# Side-chain edits in an antibody Fv designed against a FeoA family protein

The target is a FeoA family protein from Sporomusaceae.

Target sequence: MNKPLSQLVPGQAGKVSKITGNSAIQRRMVNMGLAVGTKVEVQKYAPLGDPIEIKLKGFNLSLRKAEAALIVADIAADTDNRRAG

Starting Fv, numbered sequentially along each chain: VH: EVQLQESGPSLVKPSQTLSLTCSVTGDSVTSNEHSWIRKFPGNKLEYMGYILPGGITQYHPSLKSRISITRDTSKNQYYLQLNSVTTEDTATYYCASGDLDVWGAGTTVTVSS VL: DIVLTQSPATLSVTPGDSVSLSCRASQSVSDDLHWYQQKSHESPRLLIKYASTLQSGIPSRFSGSGSGTDFTLSINSVETEDFGMYFCQQDRDLPFTFGGGTKLEIK

The two are predicted to dock like this:
Amino acid sequence: MNKPLSQLVPGQAGKVSKITGNSAIQRRMVNMGLAVGTKVEVQKYAPLGDPIEIKLKGFNLSLRKAEAALIVADIAADTDNRRAG
Amino acid sequence: EVQLQESGPSLVKPSQTLSLTCSVTGDSVTSNEHSWIRKFPGNKLEYMGYILPGGITQYHPSLKSRISITRDTSKNQYYLQLNSVTTEDTATYYCASGDLDVWGAGTTVTVSS
Amino acid sequence: DIVLTQSPATLSVTPGDSVSLSCRASQSVSDDLHWYQQKSHESPRLLIKYASTLQSGIPSRFSGSGSGTDFTLSINSVETEDFGMYFCQQDRDLPFTFGGGTKLEIK
């Protein structure tokens, strides 16, 4: 299942499947470590819901909600199946 | 498919700089983070650091004063430089990409007079 | 630094035995714990990603379990090609770290 990072709740993780937006935005996100295939995890939202802190590659990165909306992550089927066990 | 190959000297004298090259084929050196890992005699592995697609690096704190990871995107290569080596830097050095799912064959470097 | 402690240091077994290798982290790594095999004169080979996800091309006799601080790699019915070194590795926090390894050897 693919969702923008801005739609994940704290504790949810996924792998970046694509980055939307213009080529300059895409390049900037990849340069910060948000390449396709990168595992990311939403850590928290600031009190007003913006910015969003994410964890990737061992460090934390803050994104504006509008930036996070451009990064699509594949939430592995096990996110929806964590309660099936 | 994606392949990595280390190259460089097998012998370096103490106090000199160790310089290694990793040649990447099958993918761009800017598509993912790229890492250096070393294995000491006695089978101890140490993650040395990585370089991100944008060129930002992260280094093991014990190496931070002596290590540099750089790249040349036109050659699709990235590099390790380790300054002021001692015999304790004798190891097999590996380059690796992504989530450490693709590794080079490794190159053994001995630091000796 | 997150310390990963692997036990036992050496396992001596006969082919056909089933074994479990332990990896314990000094603090939680969630499921960001990965398992590698390294045979003599080879580079490490990724077996298990994220504690339990078997990688493509790895025999199904390998499995992983655990989360947080306590992780296990299991090999059901060891085969002769399985002898070698096994390492756990965490990529939750920098610096990334490896365990000290478990040597799986023929009895």

All structures and effects on binding described here are computed predictions, not laboratory measurements.

## 1. Heavy L52F/light L94M

Against the starting design, which is the first baseline, heavy L52F/light L94M is predicted to give a far poorer binder. In the baseline, heavy L52 in CDR-H2 rests against target G33, K57 and F59, and light L94 in CDR-L3 lies on target G58. The candidate has no reliably modelled binding position, so its contacts cannot explain the loss, and neither edit can be blamed alone.

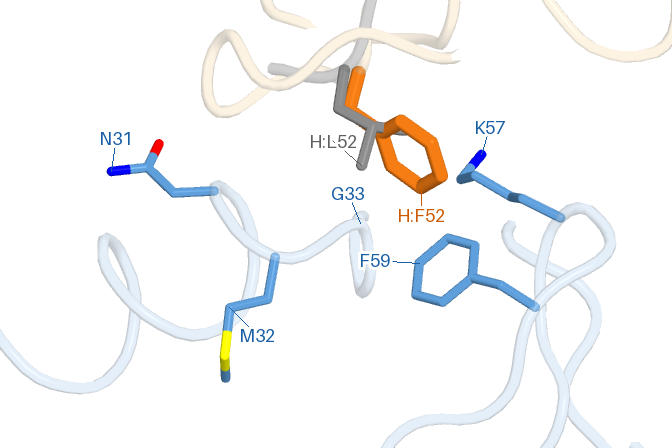
Heavy L52F is overlaid on the baseline pose near target N31, M32, G33, K57 and F59, with the old side chain gray, the new one orange and the target blue. Each close-up shows one of several predicted models, with close polar atoms joined by dashes; the text goes by what most predictions agree on, which may be fewer bonds.

## 2. Heavy L52E

The heavy L52E candidate is dropped, as it is predicted to bind much worse. It cannot be placed on the target with confidence. Glutamate brings a charge to the spot where leucine meets target G33, K57 and F59, and the cost of shedding water there may outweigh any attraction to the lysine.

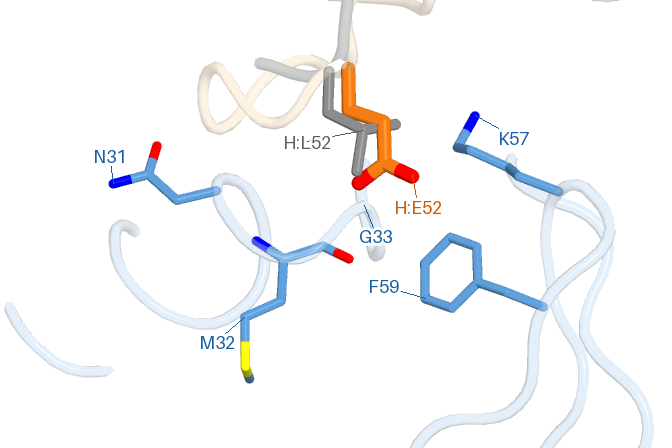
Heavy L52E is overlaid on the baseline pose beside target N31, M32, G33, K57 and F59.

## 3. Light L94P

Light L94P is expected to weaken the complex greatly and is not kept. Leucine covers target G58, whereas the proline candidate yields no dependable pose. Proline has less reach, restricts the backbone and lacks an amide hydrogen, any of which could spoil the fit of CDR-L3 to this target loop.

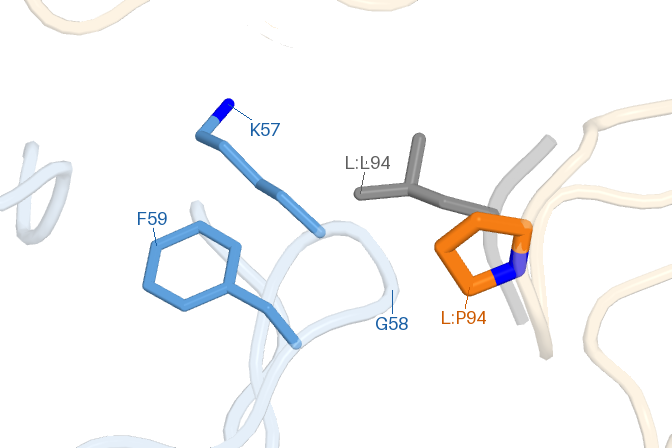
Light L94P is shown with target K57, G58 and F59.

## 4. Heavy G54L/light D32W

Heavy G54L/light D32W is computed to be highly unfavorable for binding, and the baseline stands. Heavy G54 in CDR-H2 normally shares a main-chain hydrogen bond with target N31, while light D32 in CDR-L1 forms a salt bridge with target K39. Both edits add bulk at close polar contacts, but without a trustworthy pose, crowding is only a possible cause.

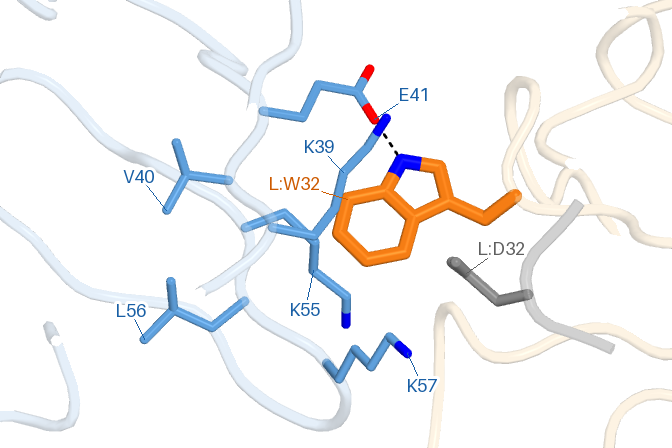
Light D32W is shown with target K39, V40, E41, K55, L56 and K57.

## 5. Light D32N/F96Y

With light D32N/F96Y, predicted affinity improves, and this candidate becomes the baseline. Light N32 trades the salt bridge to target K39 for a hydrogen bond and close contact with that lysine. In CDR-L3, light F96 touches target K57 and G58; tyrosine stays against target K57 and adds a hydrogen bond to its backbone, which the phenylalanine ring cannot offer.

Elsewhere, heavy Y50 gains contact with target F59, heavy L52 loses contact with target K57, and light K49 no longer sits near the like charge of target K15. The new hydrogen bonds plausibly help, although this comparison does not separate the edits.

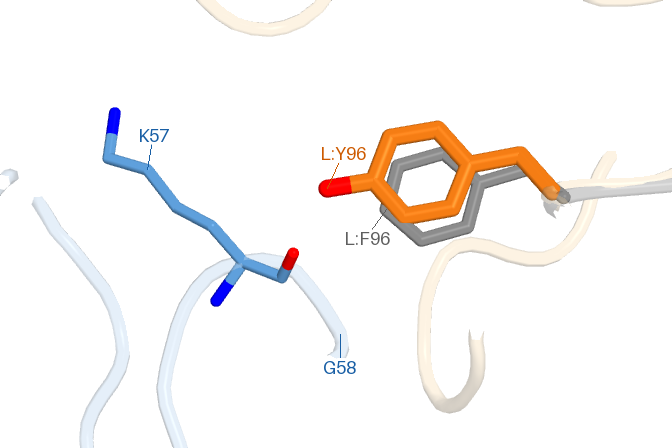
Light F96Y is shown with target K57 and G58.

## 6. Light Y50F/R92Y

Swapping in light Y50F/R92Y is predicted to make a stronger binder, and both edits are carried forward. In CDR-L2, light F50 lies against target K15 and K39 just as tyrosine does. In CDR-L3, light R92 forms a salt bridge with target E41 but holds its positive charge near target K55. Light Y92 instead contacts both residues, with a hydrogen bond to E41 and a backbone hydrogen bond to K55. Relief of repulsion is a reasonable explanation, though light Y50F may also contribute.

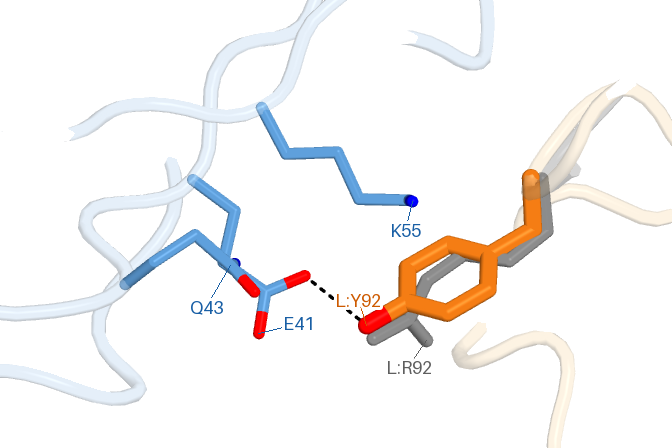
Light R92Y is shown with target E41, Q43 and K55.

## 7. Heavy L52M/light D93N

Against the baseline, heavy L52M/light D93N is predicted to leave a poorer binder and is set aside. Methionine preserves the leucine's contact with target F59, while the salt bridge from light D93 in CDR-L3 to target K55 becomes a hydrogen bond. Heavy Y50 also stops resting on target K57. The lost charge pair may matter, as may the exchange of a branched side chain for a more flexible one.

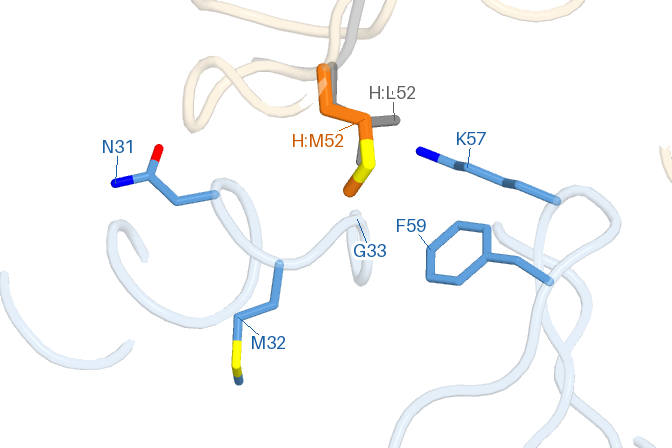
Heavy L52M is shown with target N31, M32, G33, K57 and F59.

## 8. Heavy Q58K

The heavy Q58K candidate is predicted to bind better and becomes the baseline. Glutamine at this CDR-H2 position only grazes target F59, whereas lysine settles against it. No new salt bridge appears, so the benefit probably comes from the longer hydrocarbon stem of lysine meeting the aromatic ring.

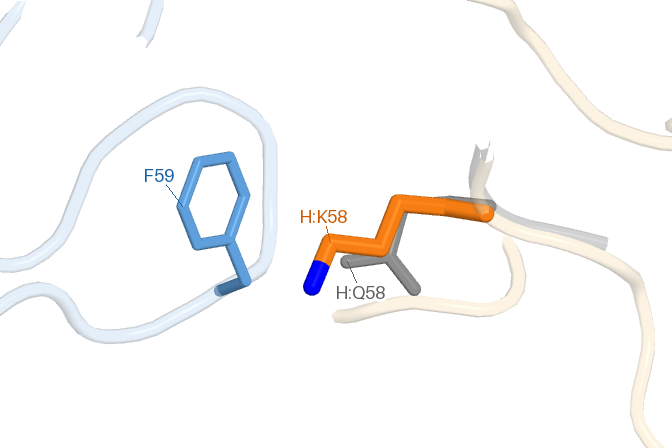
Heavy Q58K is shown with target F59.

## 9. Heavy N32D

Heavy N32D is expected to leave the strength of the complex about unchanged and is not adopted. Heavy N32 in CDR-H1 has no persistent target contact, and aspartate gains a salt bridge with target K57. That lysine already pairs with heavy E33, so another acid may add too little to repay its loss of surrounding water.

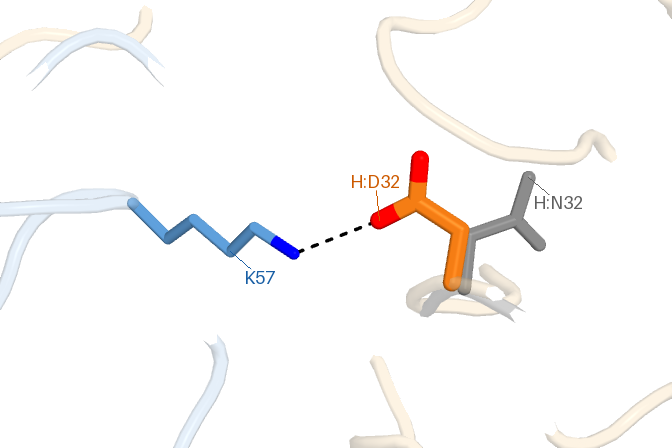
Heavy N32D is shown with target K57.

## 10. Heavy E33L/light N32D

Heavy E33L/light N32D is modelled as unfavorable for binding, so the baseline remains. In CDR-H1, heavy L33 still touches target K57 but cannot form the glutamate's salt bridge, and heavy D99 pairs with that lysine instead. Light D32 recovers its original salt bridge to target K39 in place of the asparagine's hydrogen bond and close fit. Either edit could be responsible; evidently the substitute charge pairs do not make up for what is removed.

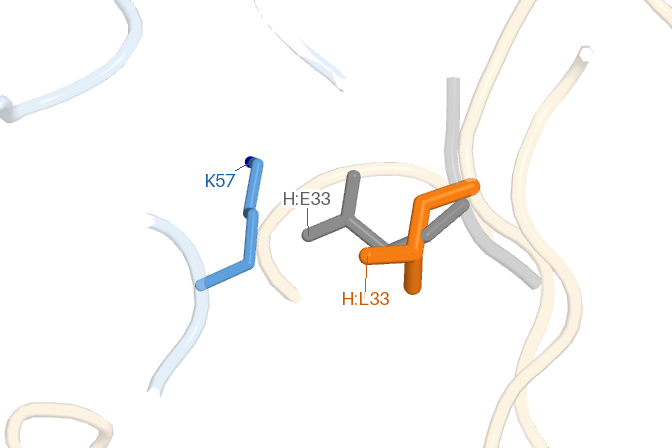
Heavy E33L is shown with target K57.

## 11. Light D31S/Y92R

With light D31S/Y92R, predicted affinity falls below that of the baseline, which is retained. In CDR-L1, serine reduces the salt bridge between light D31 and target K39 to a hydrogen bond. Light R92 again pairs with target E41, and again brings a positive charge close to target K55. Both edits make the binder more positive opposite a lysine-rich surface, a likely source of the loss.

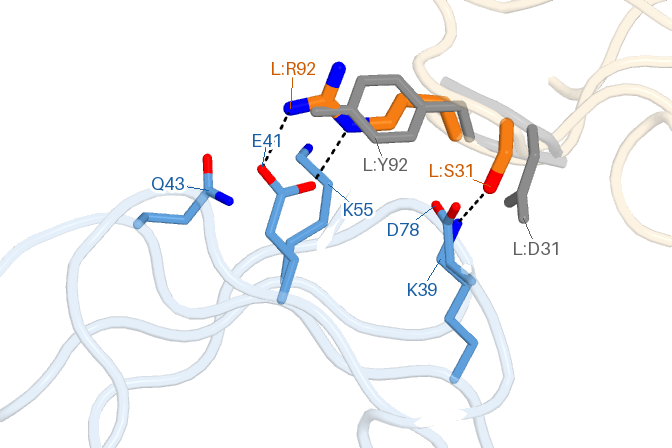
Light Y92R and D31S are shown with target K39, E41, Q43, K55 and D78.

## 12. Heavy Y50L/G54V

Swapping in heavy Y50L/G54V is predicted to make a much weaker binder, and the pair is discarded. Heavy Y50 in CDR-H2 lies along target K57 and hydrogen bonds to its backbone, while leucine makes no lasting contact. Heavy V54 keeps the main-chain bond to target N31 and also presses against that residue.

Heavy P53 shifts from target V30 to N31, and light L94 loses the main-chain bond it has with target G58 in this baseline. New contacts, from light L94 to target F59 and a salt bridge from light D31 to target K15, do not compensate. The missing tyrosine, the added bulk of valine, or both may displace the binder.

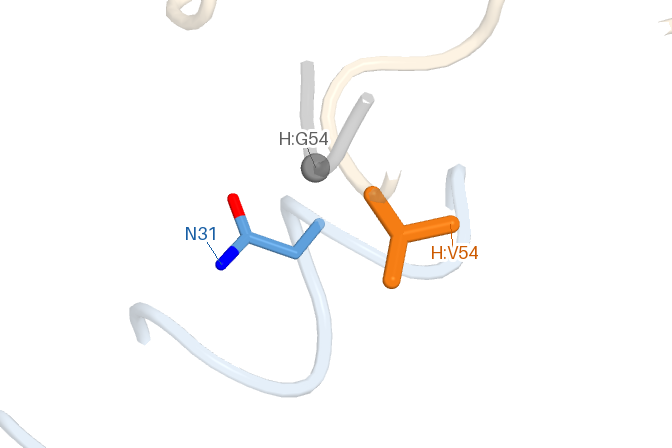
Heavy G54V is shown with target N31.

## 13. Light L94Y

Against the baseline, light L94Y is predicted to give a far poorer binder and is rejected. Tyrosine still touches target G58, but the main-chain hydrogen bond to that glycine disappears. The larger ring may hold the backbones apart, which would explain how a side-chain edit removes a main-chain contact.

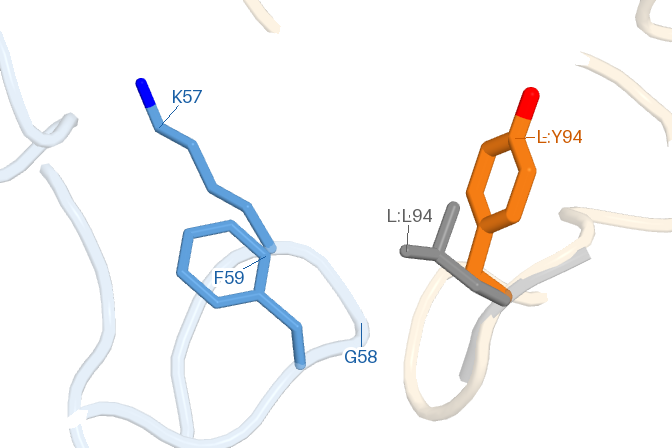
Light L94Y is shown with target K57, G58 and F59.

## 14. Light Y96G

The light Y96G candidate is dropped, as it is predicted to bind worse. Glycine loses both the tyrosine's contact with target K57 and its hydrogen bond to the backbone there. Heavy Y50 also ceases to lie against that lysine, suggesting that the tyrosines support each other. Because ring and hydroxyl go together, their separate worth is unresolved.

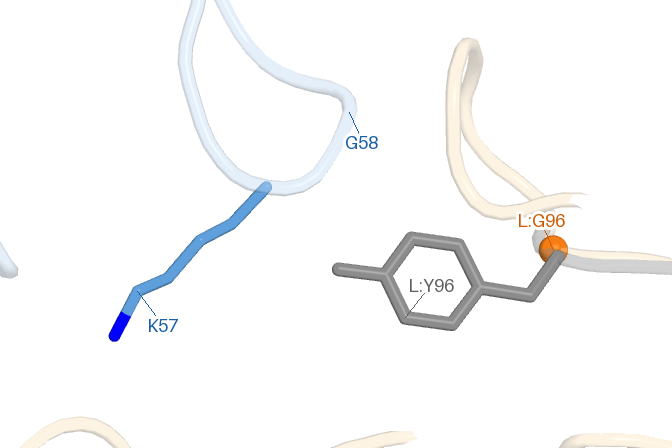
Light Y96G is shown with target K57 and G58.

## 15. Light D91R/Y92D

Light D91R/Y92D is expected to weaken the complex and is not carried forward. Light D91 in CDR-L3 only brushes target K57 and G58, and arginine finds no stable partner. Light D92 gives up the tyrosine's hydrogen bond to target E41 and forms a salt bridge and a backbone hydrogen bond with target K55.

Light D31 gains a salt bridge to target K15, but light N32 releases target K39 and light L94 loses its main-chain bond to target G58. This disturbance of neighboring contacts seems to outweigh the new charge pairs.

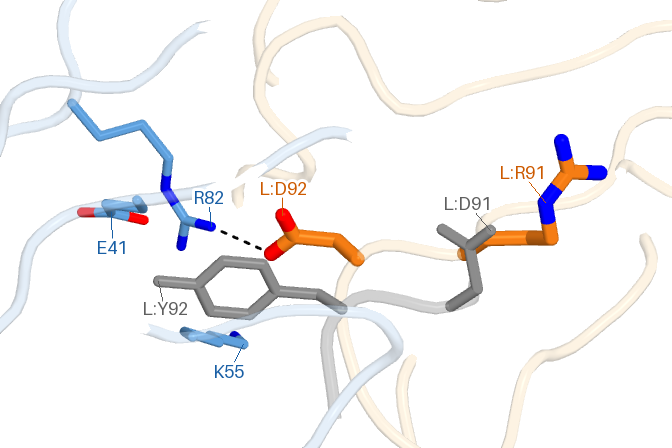
Light Y92D and D91R are shown with target E41, K55 and R82.

## 16. Light L94F

Light L94F is computed to be strongly unfavorable for binding, and the baseline stands. Like tyrosine, phenylalanine stays in touch with target G58 but loses the main-chain hydrogen bond. The hydroxyl is therefore unlikely to explain the tyrosine result. Taken with proline, these edits suggest that the site depends on the particular size and shape of leucine.

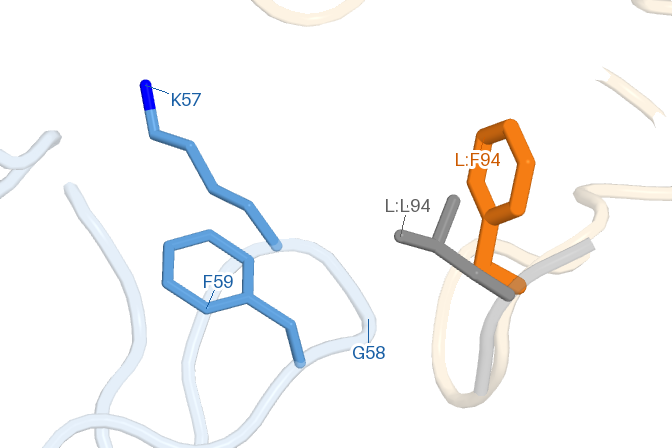
Light L94F is shown with target K57, G58 and F59.

## The resulting design and what the target favors

The best design overall is candidate 8, which carries heavy Q58K and light D32N/Y50F/R92Y/F96Y. It is predicted to bind far better than the starting design, and its interface is modelled with confidence.

Final sequence: VH: EVQLQESGPSLVKPSQTLSLTCSVTGDSVTSNEHSWIRKFPGNKLEYMGYILPGGITKYHPSLKSRISITRDTSKNQYYLQLNSVTTEDTATYYCASGDLDVWGAGTTVTVSS VL: DIVLTQSPATLSVTPGDSVSLSCRASQSVSDNLHWYQQKSHESPRLLIKFASTLQSGIPSRFSGSGSGTDFTLSINSVETEDFGMYFCQQDYDLPYTFGGGTKLEIK

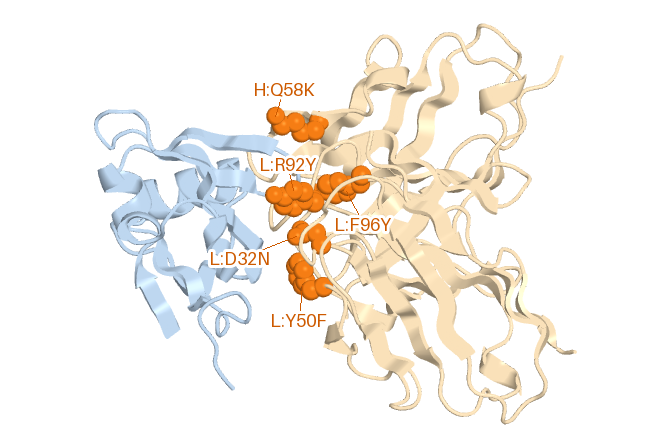
The whole final complex is shown with the target pale blue, the binder pale orange and the side chains that differ from the start as orange spheres.

The predictions favor a close fit around the target loop from K57 to F59. Target K57 is best met by an acid at heavy 33 and by tyrosines at heavy 50 and light 96, which lie against it and hydrogen bond to its backbone. Target G58 suits leucine at light 94, with the main-chain bond intact, and target F59 suits leucine at heavy 52 and the long side chain of lysine at heavy 58. Nearby, heavy P53 and G54 meet the target helix at V30 and N31.

On the lysine-rich surface facing the light chain, the predictions favor a mixture of acids and neutral residues. Light D31 and D93 pair with target K39 and K55, respectively, and light S30 and N32 hydrogen bond to target K39. Aromatic rings complete the surface, with light F50 against target K15 and K39 and light Y92 spanning target E41 and K55.

The clearest things to avoid are proline or an aromatic ring at light 94, glutamate at heavy 52, and removal of the side chain at light 96. Paired edits argue less directly against bulk at heavy 54, a charge at light 92, and loss of heavy Y50 or the salt-bridging acids. An extra salt bridge does not by itself promise better predicted binding; the favored designs preserve the hydrogen bonds to the target's backbone and fit side chains closely around them.